Designing a Minibinder Against a DUF1836 Protein

A phenylalanine carried on a loop, between an aspartate and a glutamate, is the landmark of this site on a DUF1836 domain-containing protein from Eubacteriales. The starting binder, 65 residues long, meets it with two helices. All structures and binding effects described here are computational estimates, still awaiting experimental test.

Target sequence: MIRVENYLKGETMKLMRWQEMPDFEIYSDQLLTIVNQQLSFFPIEITNSMINNYVKQKVMPLPVRKKYQKVHIARLIVLSLLKTAYSIEEISKYFKSYPAESDYDRFCDTFEQLWNSDSLTPASPGDVTELLLATVLSKQRALRLLTEKGNIQ

Starting binder: MPTEEQRRFFRELLRRWEERLLRLIRSGNASPEEFRFVQRQIRATQAQIDRLEEELARRRRRRRR

Predicted complex (target, then binder):
Amino acid sequence: MIRVENYLKGETMKLMRWQEMPDFEIYSDQLLTIVNQQLSFFPIEITNSMINNYVKQKVMPLPVRKKYQKVHIARLIVLSLLKTAYSIEEISKYFKSYPAESDYDRFCDTFEQLWNSDSLTPASPGDVTELLLATVLSKQRALRLLTEKGNIQ
Amino acid sequence: MPTEEQRRFFRELLRRWEERLLRLIRSGNASPEEFRFVQRQIRATQAQIDRLEEELARRRRRRRR
């Protein structure tokens, strides 16, 4: 089991922003390596099987000649984080309102703010992104605490 | 040109994975599963770089003509 150290001893979580993403097309194994690196501190391992399922369920755009682009990197990061607490149908609704090309960087800002703070209380009750991410992070904190209680005896 | 950009990108990605591995070693509390995961990612990223270096070598041969 990959363990997330929520307090990595002074480490600050930083997600790649849209402008930092490659301007070139990539294959699925390259997409996996990029996204797995970005989420390496979270208990998620992204596989080709997951990418294929997301394309089949239309929450990821179709690749062109087996090649992927910035939008695939951004969507896979968002999908992977939200999938820990939400269904693909719910995430699909999110993408319709918050397309990656325009909203990915705000998602990253919100994630980093909540990840790096001691409080998971949303500051803005009408901010969908903040509400979704607070739930994700609250779930992960609860699961970590349950594991620690089992280890303490 | 795109292959050189790709190589630079994945070399930086490899450096970040290797830094992650060093942090796991220094922490002293990483599980064997965490080590295996990071090591798999390092091997995969190196393989991607190797393919790109082969493509660059092939393109150099074509340019010499």

The binder's first helix lays F9 and F10 against that phenylalanine, target F24, and runs along a target helix bearing T33, I34 and Q37. Its second helix reaches target D29 and E45. Each round makes replacements in the binder's best version so far, called the template.

With E5R and Q41E in place, the binder is predicted to match the template. Position 5, on the first helix, trades packing on target F24 for a salt bridge to D23. Position 41, on the second, only grazes target T33 and N36 in either form. Neither replacement is kept.

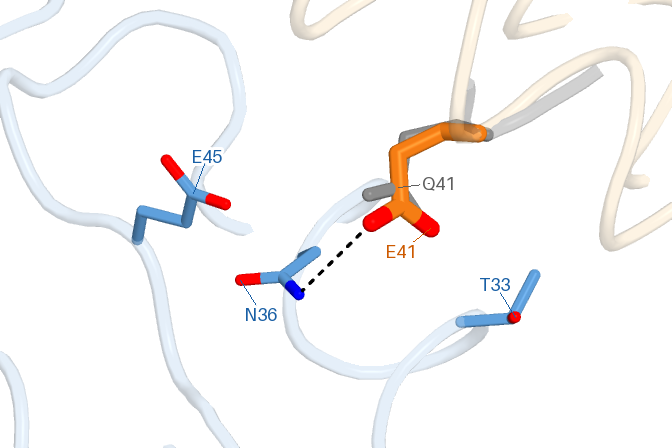
Q41E near target T33, N36 and E45, with the old side chain gray, the new one orange and target residues blue. Throughout, dashed lines are the polar contacts of just the one model drawn; some don't hold up in repeat predictions, and the text doesn't count them.

For E5K alone, predicted binding moves sharply upward. Lysine forms the salt bridge to target D23 while still packing on F24, and binder W17 gains a hydrogen bond to the target T33 backbone. A positive charge likely suits this acidic loop. Arginine may have fallen short through losing F24, or through the accompanying Q41E. E5K enters the template.

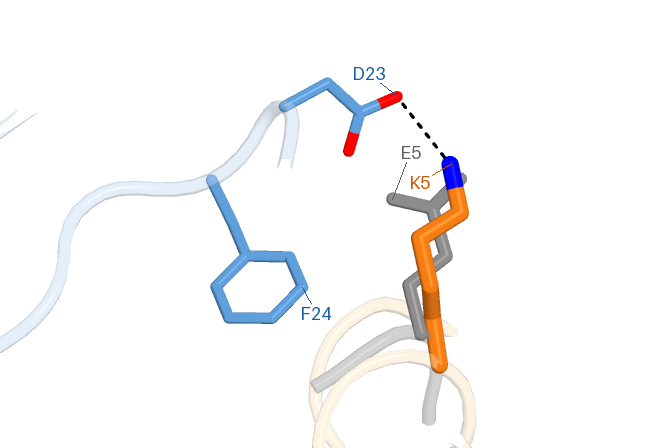
E5K beside target D23 and F24.

Computed affinity after Q48E stands far below the template's. The glutamine, on the second helix, hydrogen bonds to target T33 and the D29 backbone. Glutamate bonds to Q30 instead, the binder shifts, and its R51 parts from D29. Repulsion from that aspartate is a plausible cause.

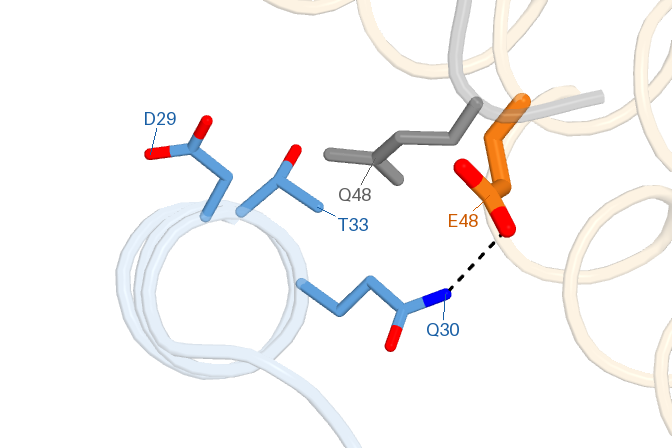
Q48E among target D29, Q30 and T33.

With F9Y and R20W, the binder is expected to bind much less avidly. Tyrosine keeps target P22, F24 and I34 but loses M16, while tryptophan, farther along the first helix, settles against N6, S40 and F41. Binder Q48 also changes hydrogen-bonding partners. A hydroxyl may sit poorly in the nonpolar patch, although either replacement could be responsible.

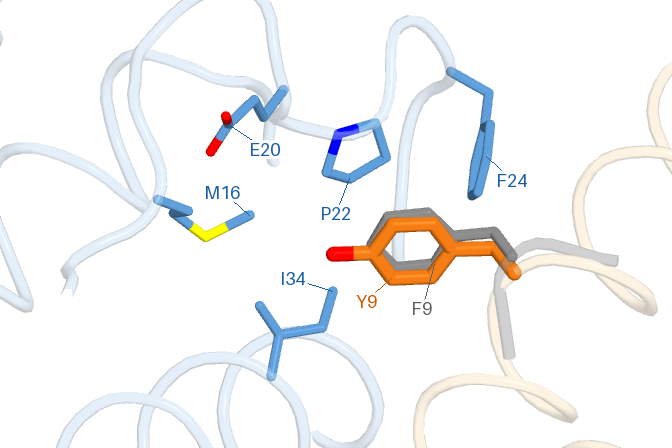
F9Y with target M16, P22, F24 and I34.

When R7L and L13V are modeled, the complex is stabilized. Position 7 has no lasting contact with the target in either form, and valine only brushes target T33, I34 and Q37, where leucine packed. These contacts do not explain the gain. Both replacements join the template.

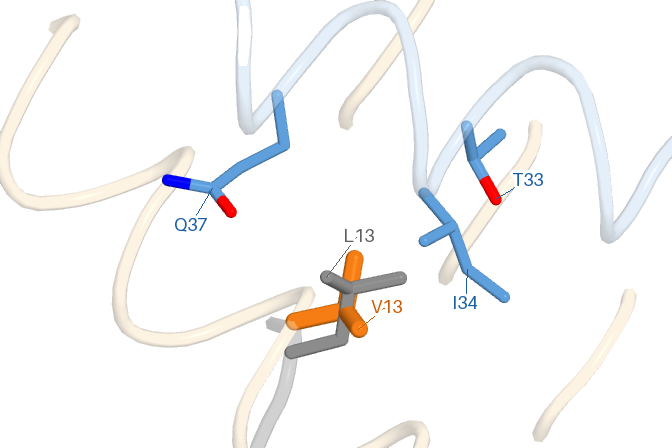
L13V facing target T33, I34 and Q37.

The variant carrying V13K and W17F is predicted to be a far worse binder than the template, and no reliable bound arrangement emerges. Phenylalanine lacks the ring NH with which W17 bonds to the target T33 backbone, and offers less surface to N36, Q37 and S40. Lysine brings a charge near target I34. Either could be disruptive.

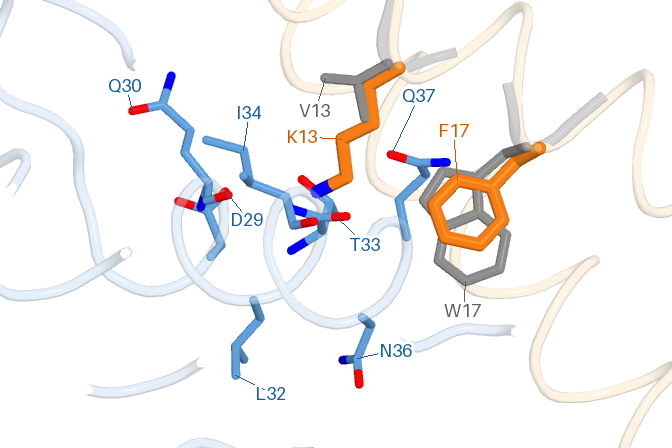
W17F and V13K, laid onto the earlier design's pose, near target T33, I34, N36 and Q37.

With R16E and R23Q, the modeled binder underperforms the template by a wide margin and shifts on the target. Position 16 still packs on target Q37, but position 23 loses its salt bridge to E11. Together the replacements make the first helix more negative, which may be unwelcome at an acidic site.

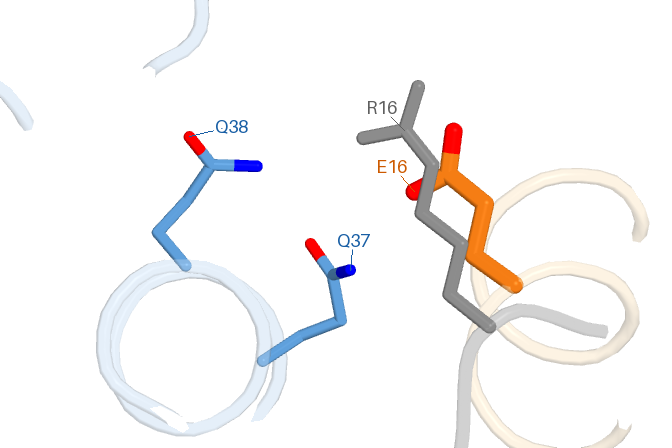
R16E beside target Q37 and Q38.

For F9L with R20E, predicted binding heads steeply downward, and the variant cannot be placed with confidence. In the template, F9 rests on target P22, F24 and I34, and R20 on S40. The smaller leucine may underfill its patch, but the charge reversal could also contribute.

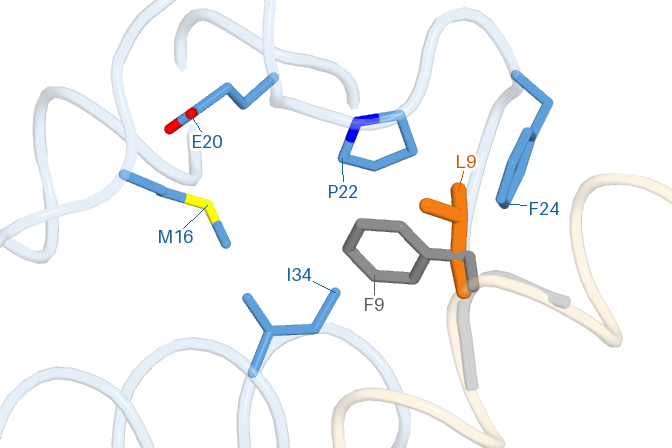
F9L, laid onto the earlier design's pose, with target P22, F24 and I34.

Modeled affinity after Q6L falls well short of the template's. Leucine packs on target F24 as glutamine did, yet the binder moves: its F9 and F10 both leave F24, and W17 loses its backbone hydrogen bond. A greasier side chain here appears to pull the first helix into a poorer fit.

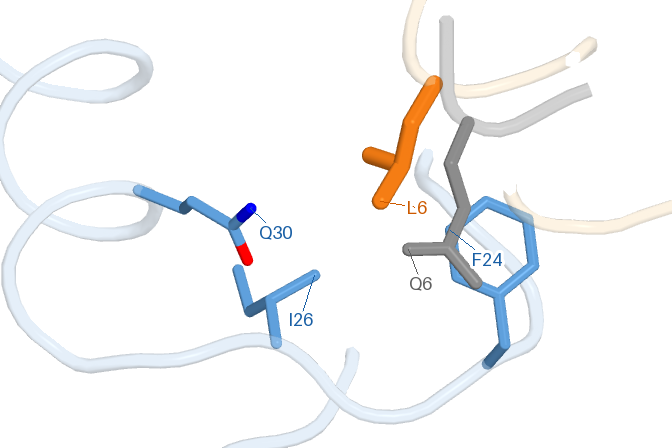
Q6L near target F24, I26 and Q30.

With R51D, the binder is expected to hold the target about as before. The arginine, on the second helix, forms a salt bridge to target D29, whereas aspartate makes no persistent contact. That bridge seems to add little, so its loss probably does not explain the Q48E result. The template keeps R51.

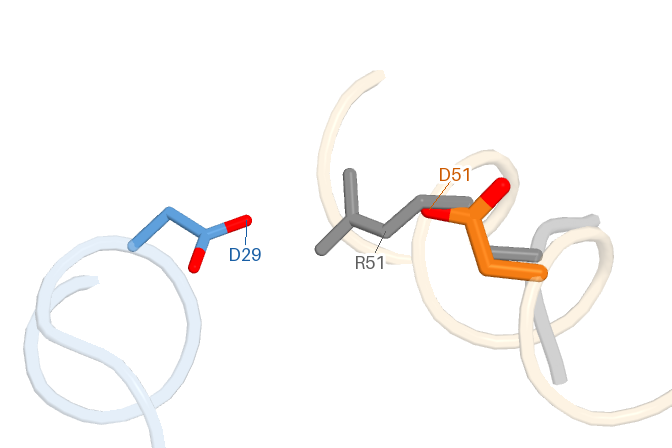
R51D and target D29.

When R20M and F37L are modeled, the complex is essentially unaffected. Methionine merely skims target V4 and S40, where arginine packed on S40. Leucine, on the second helix, retains target E45 but gives up N36. Both positions appear to have some latitude, and the template stays unchanged.

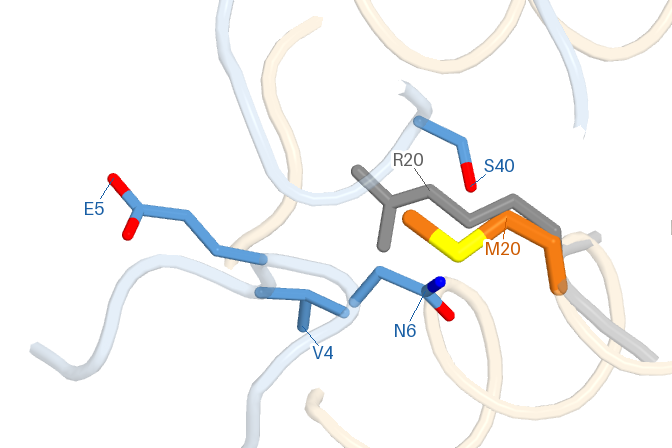
R20M near target V4, N6 and S40.

The variant with W17N and T45K is computed to bind far worse than the template, with no trustworthy placement. Asparagine is too small to cover target N36, Q37 and S40 as tryptophan does, and lysine adds length and charge where threonine lightly meets T33. Both variants lacking W17 lose a clear binding mode, though each carries another replacement.

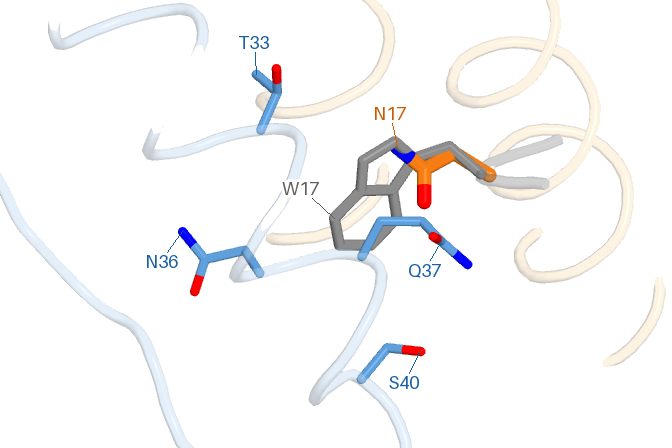
W17N, laid onto the earlier design's pose, with target T33, N36, Q37 and S40.

With F9L and R16N in place, the binder is predicted to underperform the template badly. Asparagine preserves packing on target Q37, but leucine reaches only P22 and F24, missing I34. Binder F10 slips off F24, and W17 loses its hydrogen bond. The recurring decline with F9L suggests a need for phenylalanine, without isolating it.

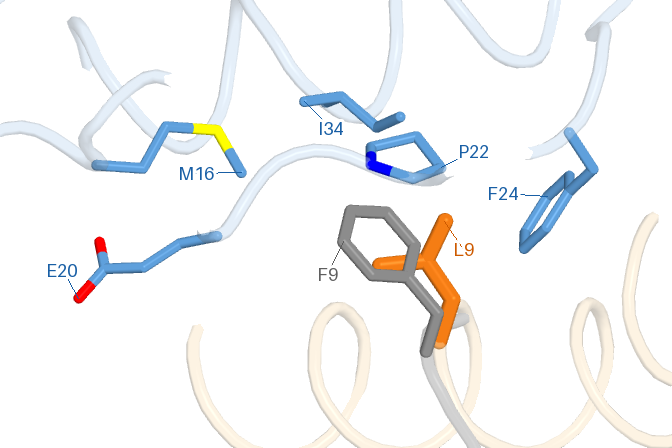
F9L amid target P22, F24 and I34.

For R23S with Q48I, the computed direction of binding is upward. Serine gives up the salt bridge to target E11. Isoleucine sheds the glutamine's hydrogen bonds but still packs on D29 and Q30, without the charge that glutamate brought. Binder F10 and V13 now pack on target T33, and V13 on Q37, while W17 loses its backbone bond. Closer packing may outweigh the lost polar contacts. Both replacements enter the template.

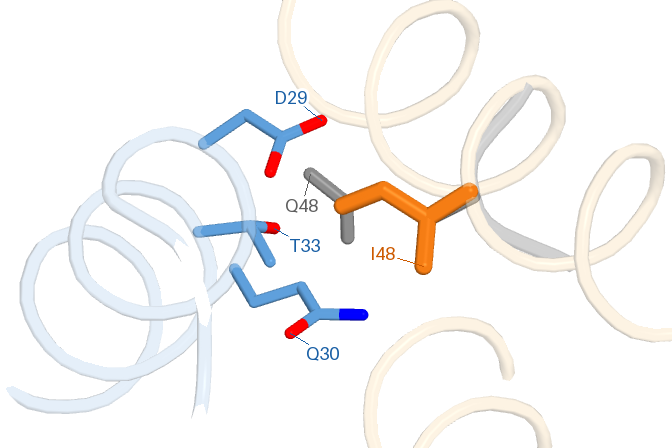
Q48I against target D29, Q30 and T33.

Predicted affinity after F10Y and E33W lies far below the template's. Tyrosine keeps target F24, Q30 and I34 but loses T33. On the second helix, tryptophan just reaches target E45, where glutamate had no regular partner. The added hydroxyl may fit poorly at position 10, though the tryptophan cannot be excused.

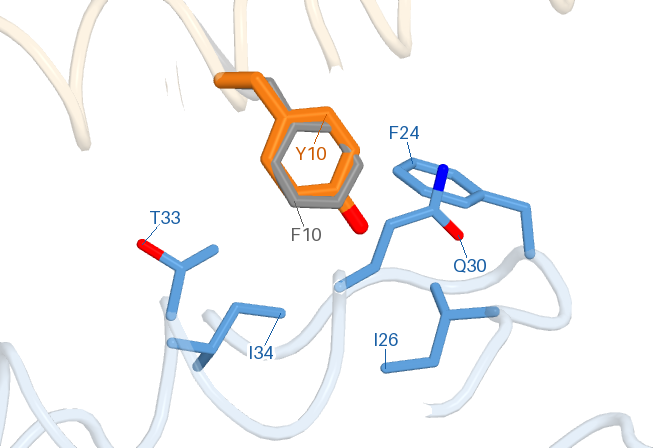
F10Y among target F24, Q30, T33 and I34.

With R20Y, the binder is expected to bind much as the template does. Tyrosine packs on target S40 but forgoes the arginine's contact with F41 and its hydrogen bond to the S40 backbone. Binder V13 exchanges its packing for a backbone hydrogen bond to target Q37. The changes may offset each other, and R20 stays.

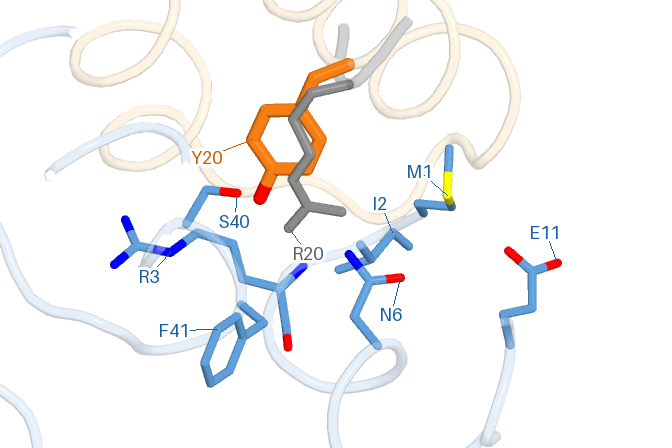
R20Y near target N6, E11, S40 and F41.

The best design carries E5K, R7L, L13V, R23S and Q48I. Its interface is modeled with confidence, and it is predicted to bind far better than the starting binder.

Final binder: MPTEKQLRFFREVLRRWEERLLSLIRSGNASPEEFRFVQRQIRATQAIIDRLEEELARRRRRRRR

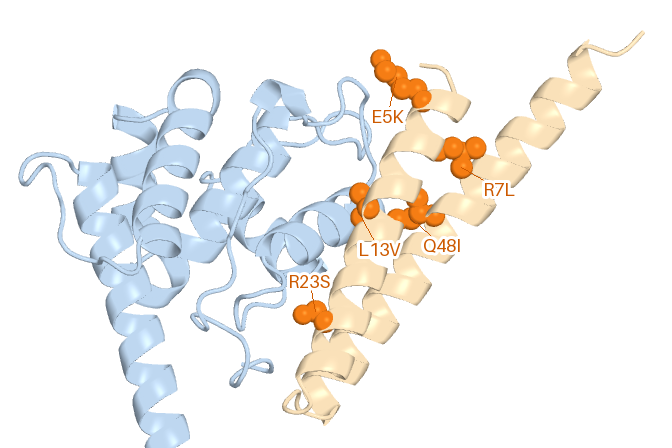
The whole final complex, with the target pale blue, the binder pale orange and side chains that differ from the start as orange spheres.

For this target, the predictions favor an aromatic core on the binder's first helix: phenylalanines at 9 and 10 against target F24 and I34, and tryptophan at 17 across N36, Q37 and S40. Every variant altering this core fares much worse, although always alongside another replacement. The clearest single gain is lysine at 5, facing target D23. Compact valine at 13 and uncharged isoleucine at 48 also suit the site, each as part of a pair of replacements.

Binder positions 20 and 37 appear more tolerant, and the salt bridges from 23 and 51 seem dispensable. The predictions argue against glutamate at 48 beside target D29 and leucine in place of Q6 and, less certainly, against replacing R16 or shrinking or hydroxylating the core's aromatic side chains.